The target is a bacterial GIY-YIG nuclease family protein with the sequence: MFEERFSNWSVWSKRNELAGVRYPGIYVCAIGLGIEHGEPFSWRNEVVYIGMTNSKAGLKGRLQQFDRTWVGAPKHGGADRVRYKHQDYDALLKQLFVAVASFECSVTSNEPGDLRVMGEVAKFEYECMARFVEEHGELPEFNNKKASPKYSLTVARGS

The starting design is a 64-residue minibinder: SREELLRQIRLEMFPIAEFLADLLQIAEDAGPGGENAAENAAEYAERRREFDRLFDRWVEVLNQ

Backbone model:
Amino acid sequence: MFEERFSNWSVWSKRNELAGVRYPGIYVCAIGLGIEHGEPFSWRNEVVYIGMTNSKAGLKGRLQQFDRTWVGAPKHGGADRVRYKHQDYDALLKQLFVAVASFECSVTSNEPGDLRVMGEVAKFEYECMARFVEEHGELPEFNNKKASPKYSLTVARGS
Amino acid sequence: SREELLRQIRLEMFPIAEFLADLLQIAEDAGPGGENAAENAAEYAERRREFDRLFDRWVEVLNQ
Repeated sequence: MFEERFSNWSVWSKRNELAGVRYPGIYVCAIGLGIEHGEPFSWRNEVVYIGMTNSKAGLKGRLQQFDRTWVGAPKHGGADRVRYKHQDYDALLKQLFVAVASFECSVTSNEPGDLRVMGEVAKFEYECMARFVEEHGELPEFNNKKASPKYSLTVARGS
Repeated sequence: SREELLRQIRLEMFPIAEFLADLLQIAEDAGPGGENAAENAAEYAERRREFDRLFDRWVEVLNQ
């Protein structure tokens, strides 16, 4: 059930082609030159983060929020915005890849079926982490760093 | 090495980007005038400055 739940790998710039992203689910980020757009998902060495969203905006909204933090706001420059910095952000993102596993449900619904699917999303996140540890001996590097207040609101503000 | 330094800076930037995205999600969920808005905006600004400082350093190393 694991690998078959995921989309093929998408280069970050083409992430809008991913299906099912209006729903909650799991996203997996990888960084590396050896990944090709469209290749089947696998738990490869280049994986750096396993993330989850159960928000109303779904995977699409989460990926858009993440994108905004990398690209920077248009307000960083005017019509003659600093081209060097803009191109540097593009260069930074060219090796970023994402794959998603979406879970069709309504996150605002109290129907028993929707609640159970939301539970499956949470369970699947832990199953993915366990699967990665089985293959690589440790969590993805960024998941390990989330124990720090610098990288987690829960840790920064207390459990 | 130069390549190792570039890699380490990117590795530091990624989780800050995720943290910034978490703050954006909290703001979206809370709506206008939501709980902790001022505190979250201050945290966002501080972490945004850190992210931008790391990015400037990454560019500097890249151009060495």

The site centres on a hydrophobic patch formed by target I31, Y49, F66, W70, L92 and F142, bordered by the polar R62 and Q65 and by a segment around Y151. The binder's first helix lies across this patch, while its second reaches target T69, W70 and the surface around D88. All structures and binding effects described here come from computation, not experiment.

## Mutant 1

With E18I and N36H, the design is far more likely to bind, by the model, and becomes the current lead. In the first helix, E18 pairs with target R62 and hydrogen-bonds to Y27. Isoleucine gives up both interactions but still rests against target Y49 and F66, whose rings plausibly prefer a nonpolar neighbour. The new loop histidine also reaches target Y151 and the pose shifts, so neither mutation can take sole credit.

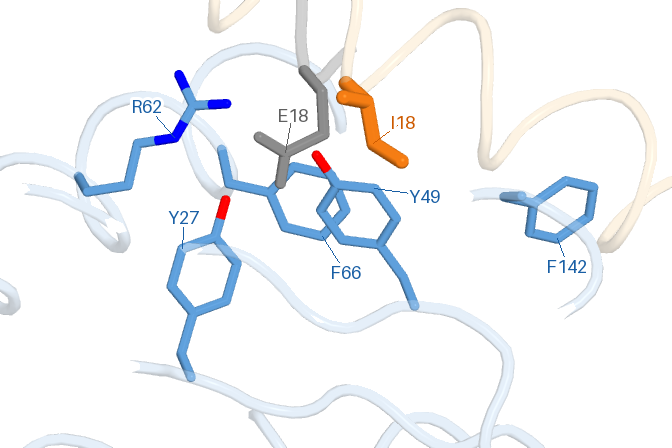
E18I near target Y49, R62 and F66, with the old side chain gray, the new one orange and target residues blue. Only one of the repeated predictions is pictured each time, with dashes for its possible hydrogen bonds; the text counts only contacts that most of the models share.

## Mutant 2

R10V is predicted to be advantageous and is carried forward. In the first helix, arginine hydrogen-bonds to target Q95 and the backbone of A91 and L92, whereas valine lies against target I31. Nonpolar contact seems to be worth more here than those bonds.

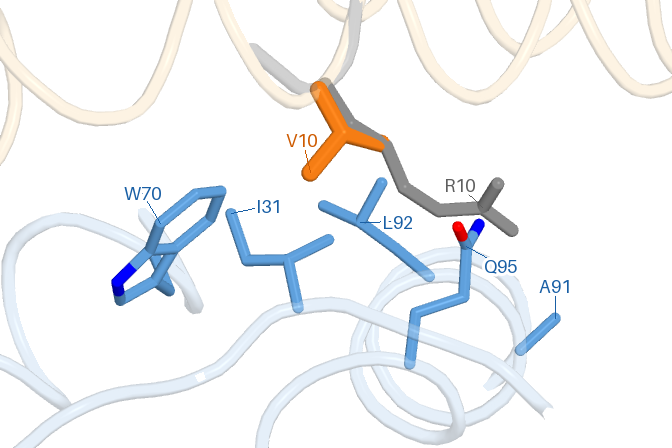
R10V beside target I31, A91, L92 and Q95.

## Mutant 3

The predicted effect of M13I with H36F is negative, and neither is kept. At binder position 13, the branched isoleucine retains target W70 but loses L92. The loop residue moves from target Y151 to H76, and binder F14 and A17 lose contact with target F66. Either mutation could be responsible.

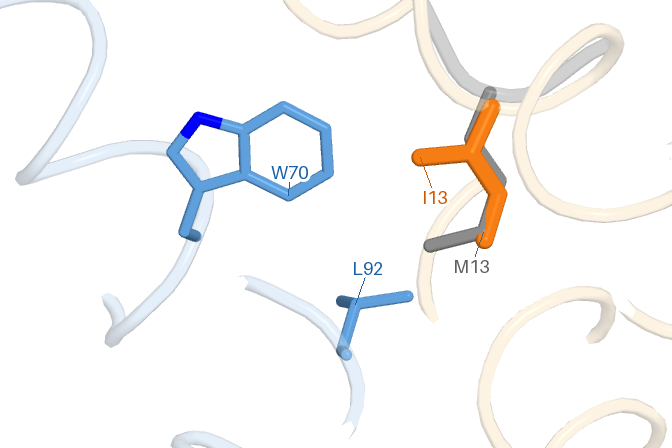
M13I with target W70 and L92.

## Mutant 4

R7Q and V10I are predicted to be tolerated, leaving the current lead in place. Early in the first helix, glutamine loses arginine's hydrogen bond to the backbone of target I31, while isoleucine extends to target L92 and Q95. The two effects may be small or may cancel.

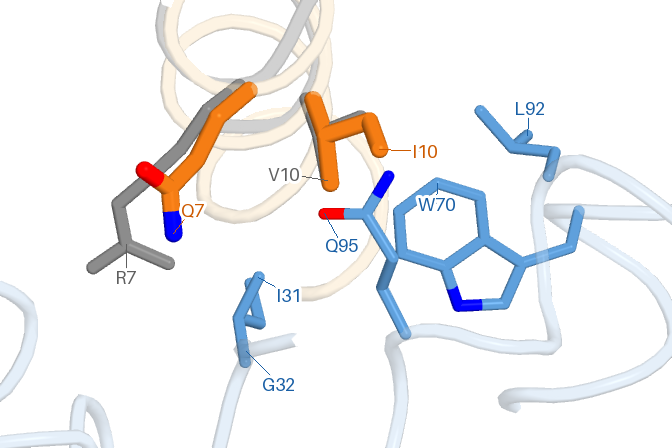
V10I and R7Q near target I31, G32, L92 and Q95.

## Mutant 5

P15G with F55M has a positive predicted effect, and both join the current lead. Glycine largely gives up proline's contact with target F142, although removing a proline may relax the first helix. In the second helix, methionine keeps target L92 and exchanges D88 and Y89 for Y84. The binder settles into a shifted pose, and the separate contributions are unresolved.

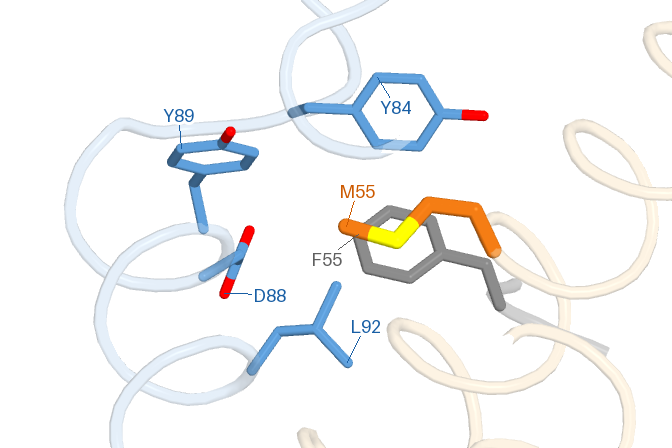
F55M among target Y84, D88, Y89 and L92.

## Mutant 6

L24A is predicted to be neutral and is not adopted. Leucine in the first helix touches target Q65 and R68, while alanine reaches only Q65, suggesting that the R68 contact is dispensable.

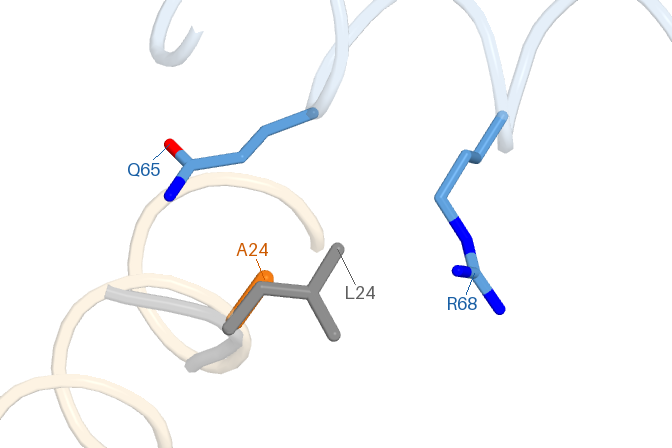
L24A beside target Q65 and R68.

## Mutant 7

I18Q makes the design less likely to bind, by the model, so isoleucine stays. Glutamine still meets target Y49 and F66 but loses F142. This single mutation supports the inference that a polar group is poorly suited to these aromatic surroundings, even when uncharged.

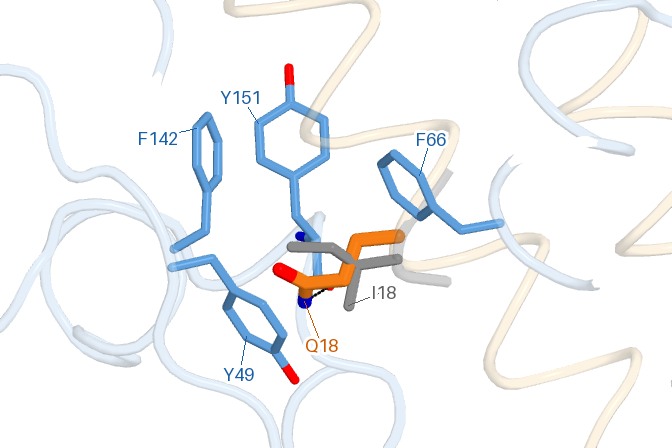
I18Q among target Y49, F66 and F142.

## Mutant 8

Together, Y44Q and F51D are predicted to be severely damaging and are discarded. In the second helix, Y44 only grazes the target, whereas F51 rests on target T69 and W70. Replacing that ring with a charge is a plausible cause, but the mutant cannot be placed reliably on the target, so its contacts are unknown.

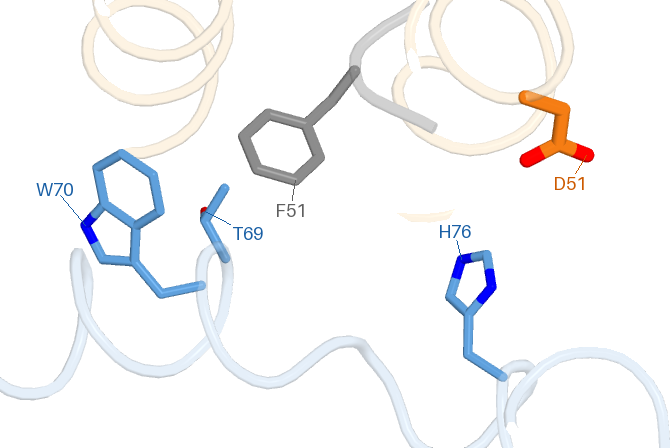
F51D, overlaid on the earlier design's pose, with target T69, W70 and H76.

## Mutant 9

V10M with M55F leaves predicted binding about the same, and the current lead stands. M10 adds target L96 to valine's contacts, while the restored F55 returns from target Y84 to D88 and Y89. This hints that P15G matters in mutant 5, although V10M could be masking a cost of the reversal.

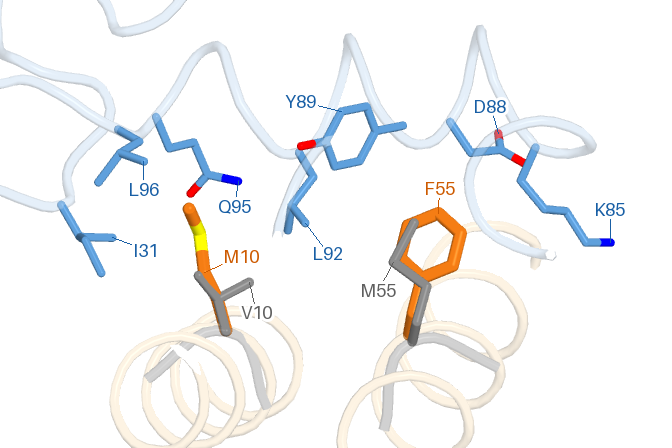
V10M and M55F near target I31, Y89, L92 and L96.

## Mutant 10

V10L is predicted to be tolerated but is not retained. Leucine meets target I31, L92 and Q95 just as valine now does, so the exact shape of this nonpolar side chain appears unimportant.

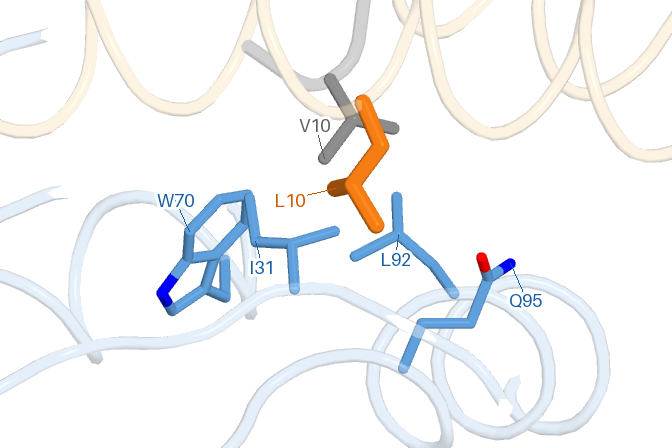
V10L beside target I31, L92 and Q95.

## Mutant 11

The predicted effect of F14H with G15M is strongly negative, and both are dropped. Binder F14 sits deep in the hydrophobic patch; histidine keeps target C29, I31 and W70 but loses V48, Y49, F66, L96 and F142. Methionine adds bulk against target F142, K145 and Y151. A buried polar ring, crowding by methionine, or both could explain the result.

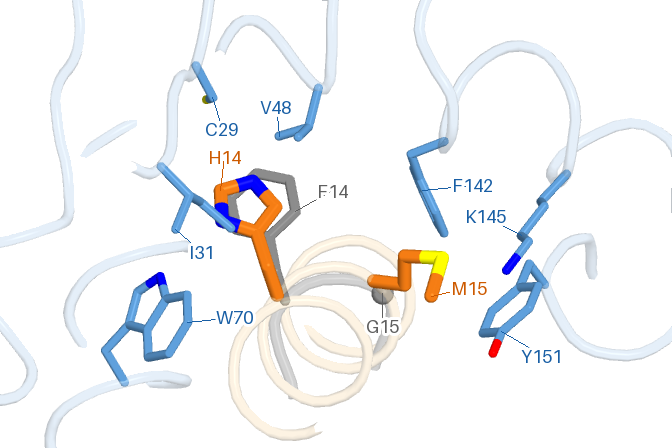
F14H and G15M among target I31, W70, F142 and Y151.

## Mutant 12

F14N is about as likely to bind as the current lead, by the model, and is not adopted. Asparagine keeps only target I31, W70 and F142, so the contacts do not explain this tolerance. The result cautions against blaming mutant 11 simply on the loss of phenylalanine.

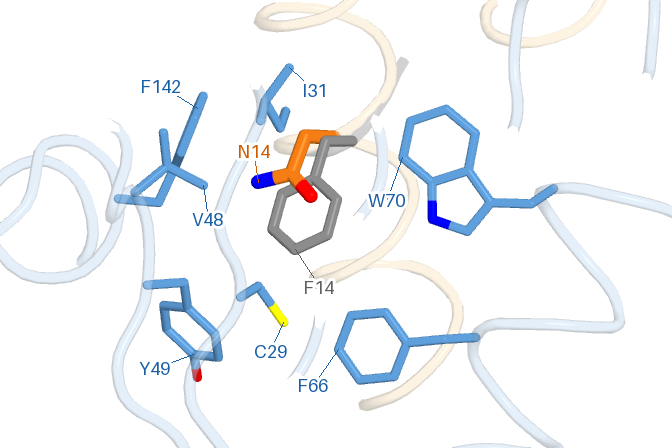
F14N with target I31, Y49, F66, W70 and F142.

## Mutant 13

A21K and L62Q are predicted to be highly damaging and are rejected. In the first helix, the small A21 fits against target Q65 and F66. Lysine brings a positive charge close to target R62, which loses its salt bridge to binder D22. Repulsion and crowding are likely causes, though not isolated. Near the binder's end, L62Q removes only a glancing contact with target D88 and A91.

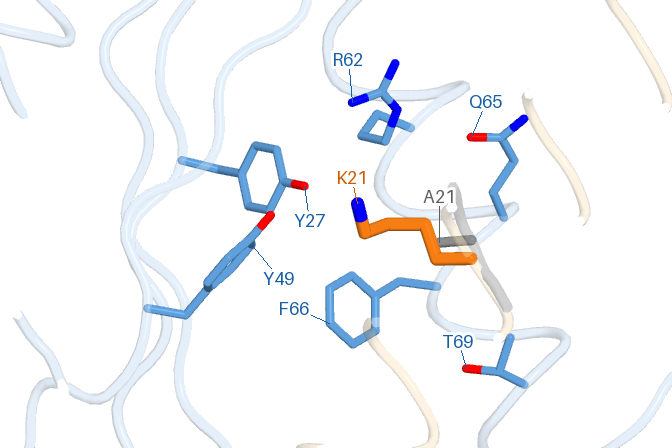
A21K near target R62, Q65 and F66.

## Mutant 14

F19L with D56A makes little predicted difference, and neither is kept. In the first helix, leucine retains target Y151, S152 and L153, losing A156. In the second, alanine removes a salt bridge to target R83 and a hydrogen bond to Y84, so neither interaction appears essential.

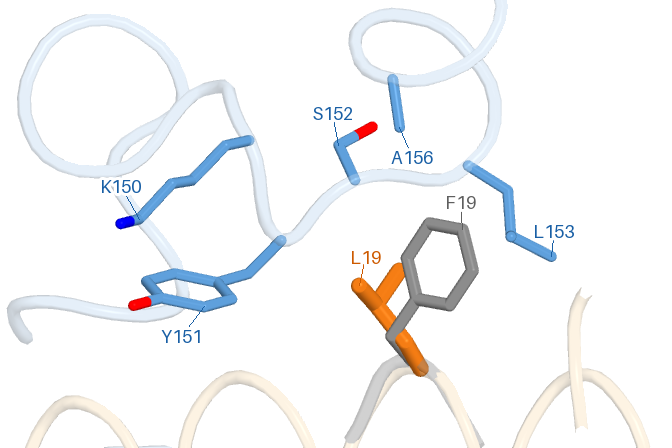
F19L beside target Y151, S152, L153 and A156.

## Mutant 15

With L24Q and W58V, the design is less likely to bind, by the model, and the current lead remains. Glutamine loses target R68 but hydrogen-bonds to the backbone of Q65. In the second helix, W58 covers target A91 and L92, whereas valine scarcely reaches L92. Since binder position 24 tolerates alanine, the lost tryptophan is the likelier cause.

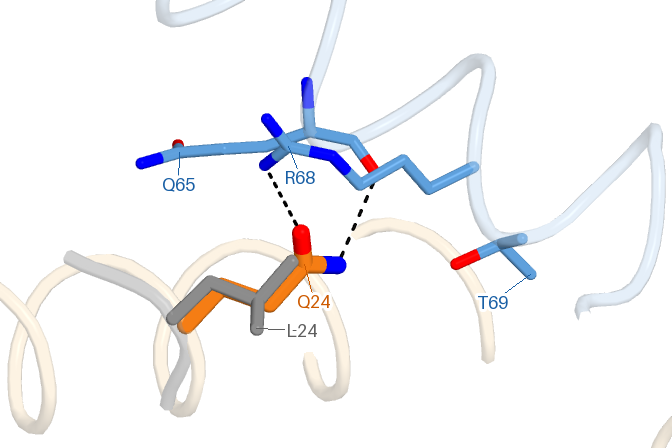
L24Q with target Q65, R68 and T69.

## Mutant 16

I18E with L24E has a large negative predicted effect and is set aside. E18 forms salt bridges with target R62 and K146 and hydrogen bonds with Y27 and Y49, while E24 pairs with target R68. These bonds may not repay the cost of stripping water from a carboxylate in isoleucine's aromatic niche. That reading fits mutants 1 and 7, although L24E may contribute.

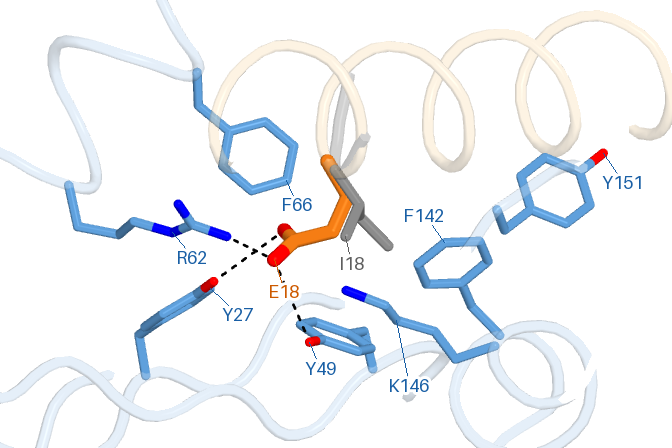
I18E among target Y27, Y49, R62, F66 and K146.

## Mutant 17

F19W and D52L are predicted to be tolerated, without displacing the current lead. Tryptophan leaves the stretch around target Y151 for A147, S148 and P149. In the second helix, L52 keeps the backbone hydrogen bond to target Y84 and adds contact with R83. New contacts may offset those lost.

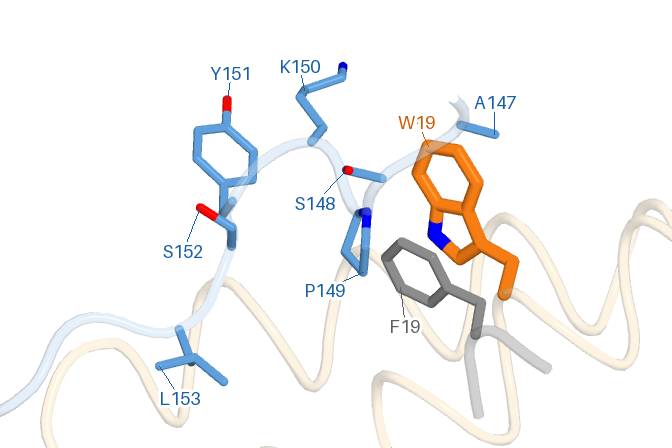
F19W along the target segment from A147 to L153.

## Mutant 18

The predicted effect of E12S with F19N is neutral, and neither is carried forward. Binder position 12 only brushes the target before and after. Asparagine gives up F19's hold on target Y151, S152, L153 and A156, suggesting that this contact contributes little.

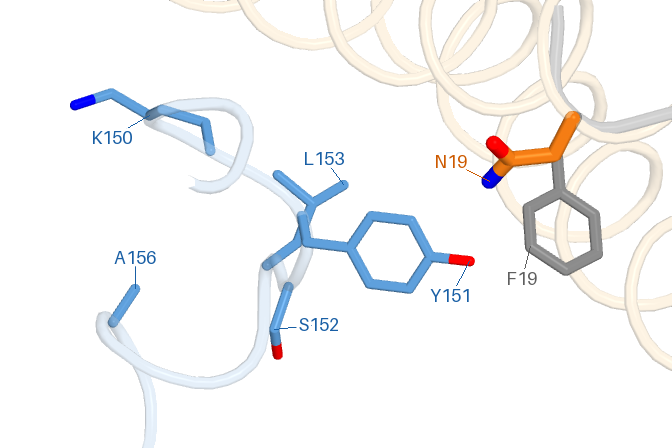
F19N near target Y151, S152, L153 and A156.

## The resulting design

The best design overall is mutant 5, which carries R10V, P15G, E18I, N36H and F55M. It has a confidently predicted interface and is far more likely to bind than the starting design, by the model.

Its sequence is: SREELLRQIVLEMFGIAIFLADLLQIAEDAGPGGEHAAENAAEYAERRREFDRLMDRWVEVLNQ

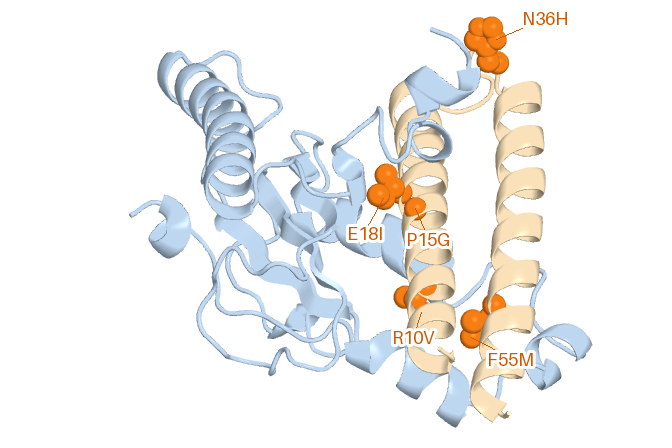
The final complex, with the target pale blue, the binder pale orange and side chains that differ from the start as orange spheres.

The predictions favor a binder whose first helix presents nonpolar side chains at position 18, where isoleucine meets target Y49, F66 and F142, and at position 10, where valine or leucine serves equally against target I31. Paired mutations suggest, less directly, a small residue at binder position 21, glycine over proline or methionine at 15, and aromatic residues at 51 and 58 to cover target W70 and L92. Binder position 19 is permissive, 24 accepts alanine, and 14 accepts asparagine despite phenylalanine's extensive contacts.

The changes to avoid in the binder are glutamine or glutamate at 18 and, probably, lysine at 21, aspartate at 51 and a small residue at 58, along with the combinations F14H with G15M and M13I with H36F. At binder positions 10 and 18, the predictions prefer nonpolar contact to additional hydrogen bonds or salt bridges.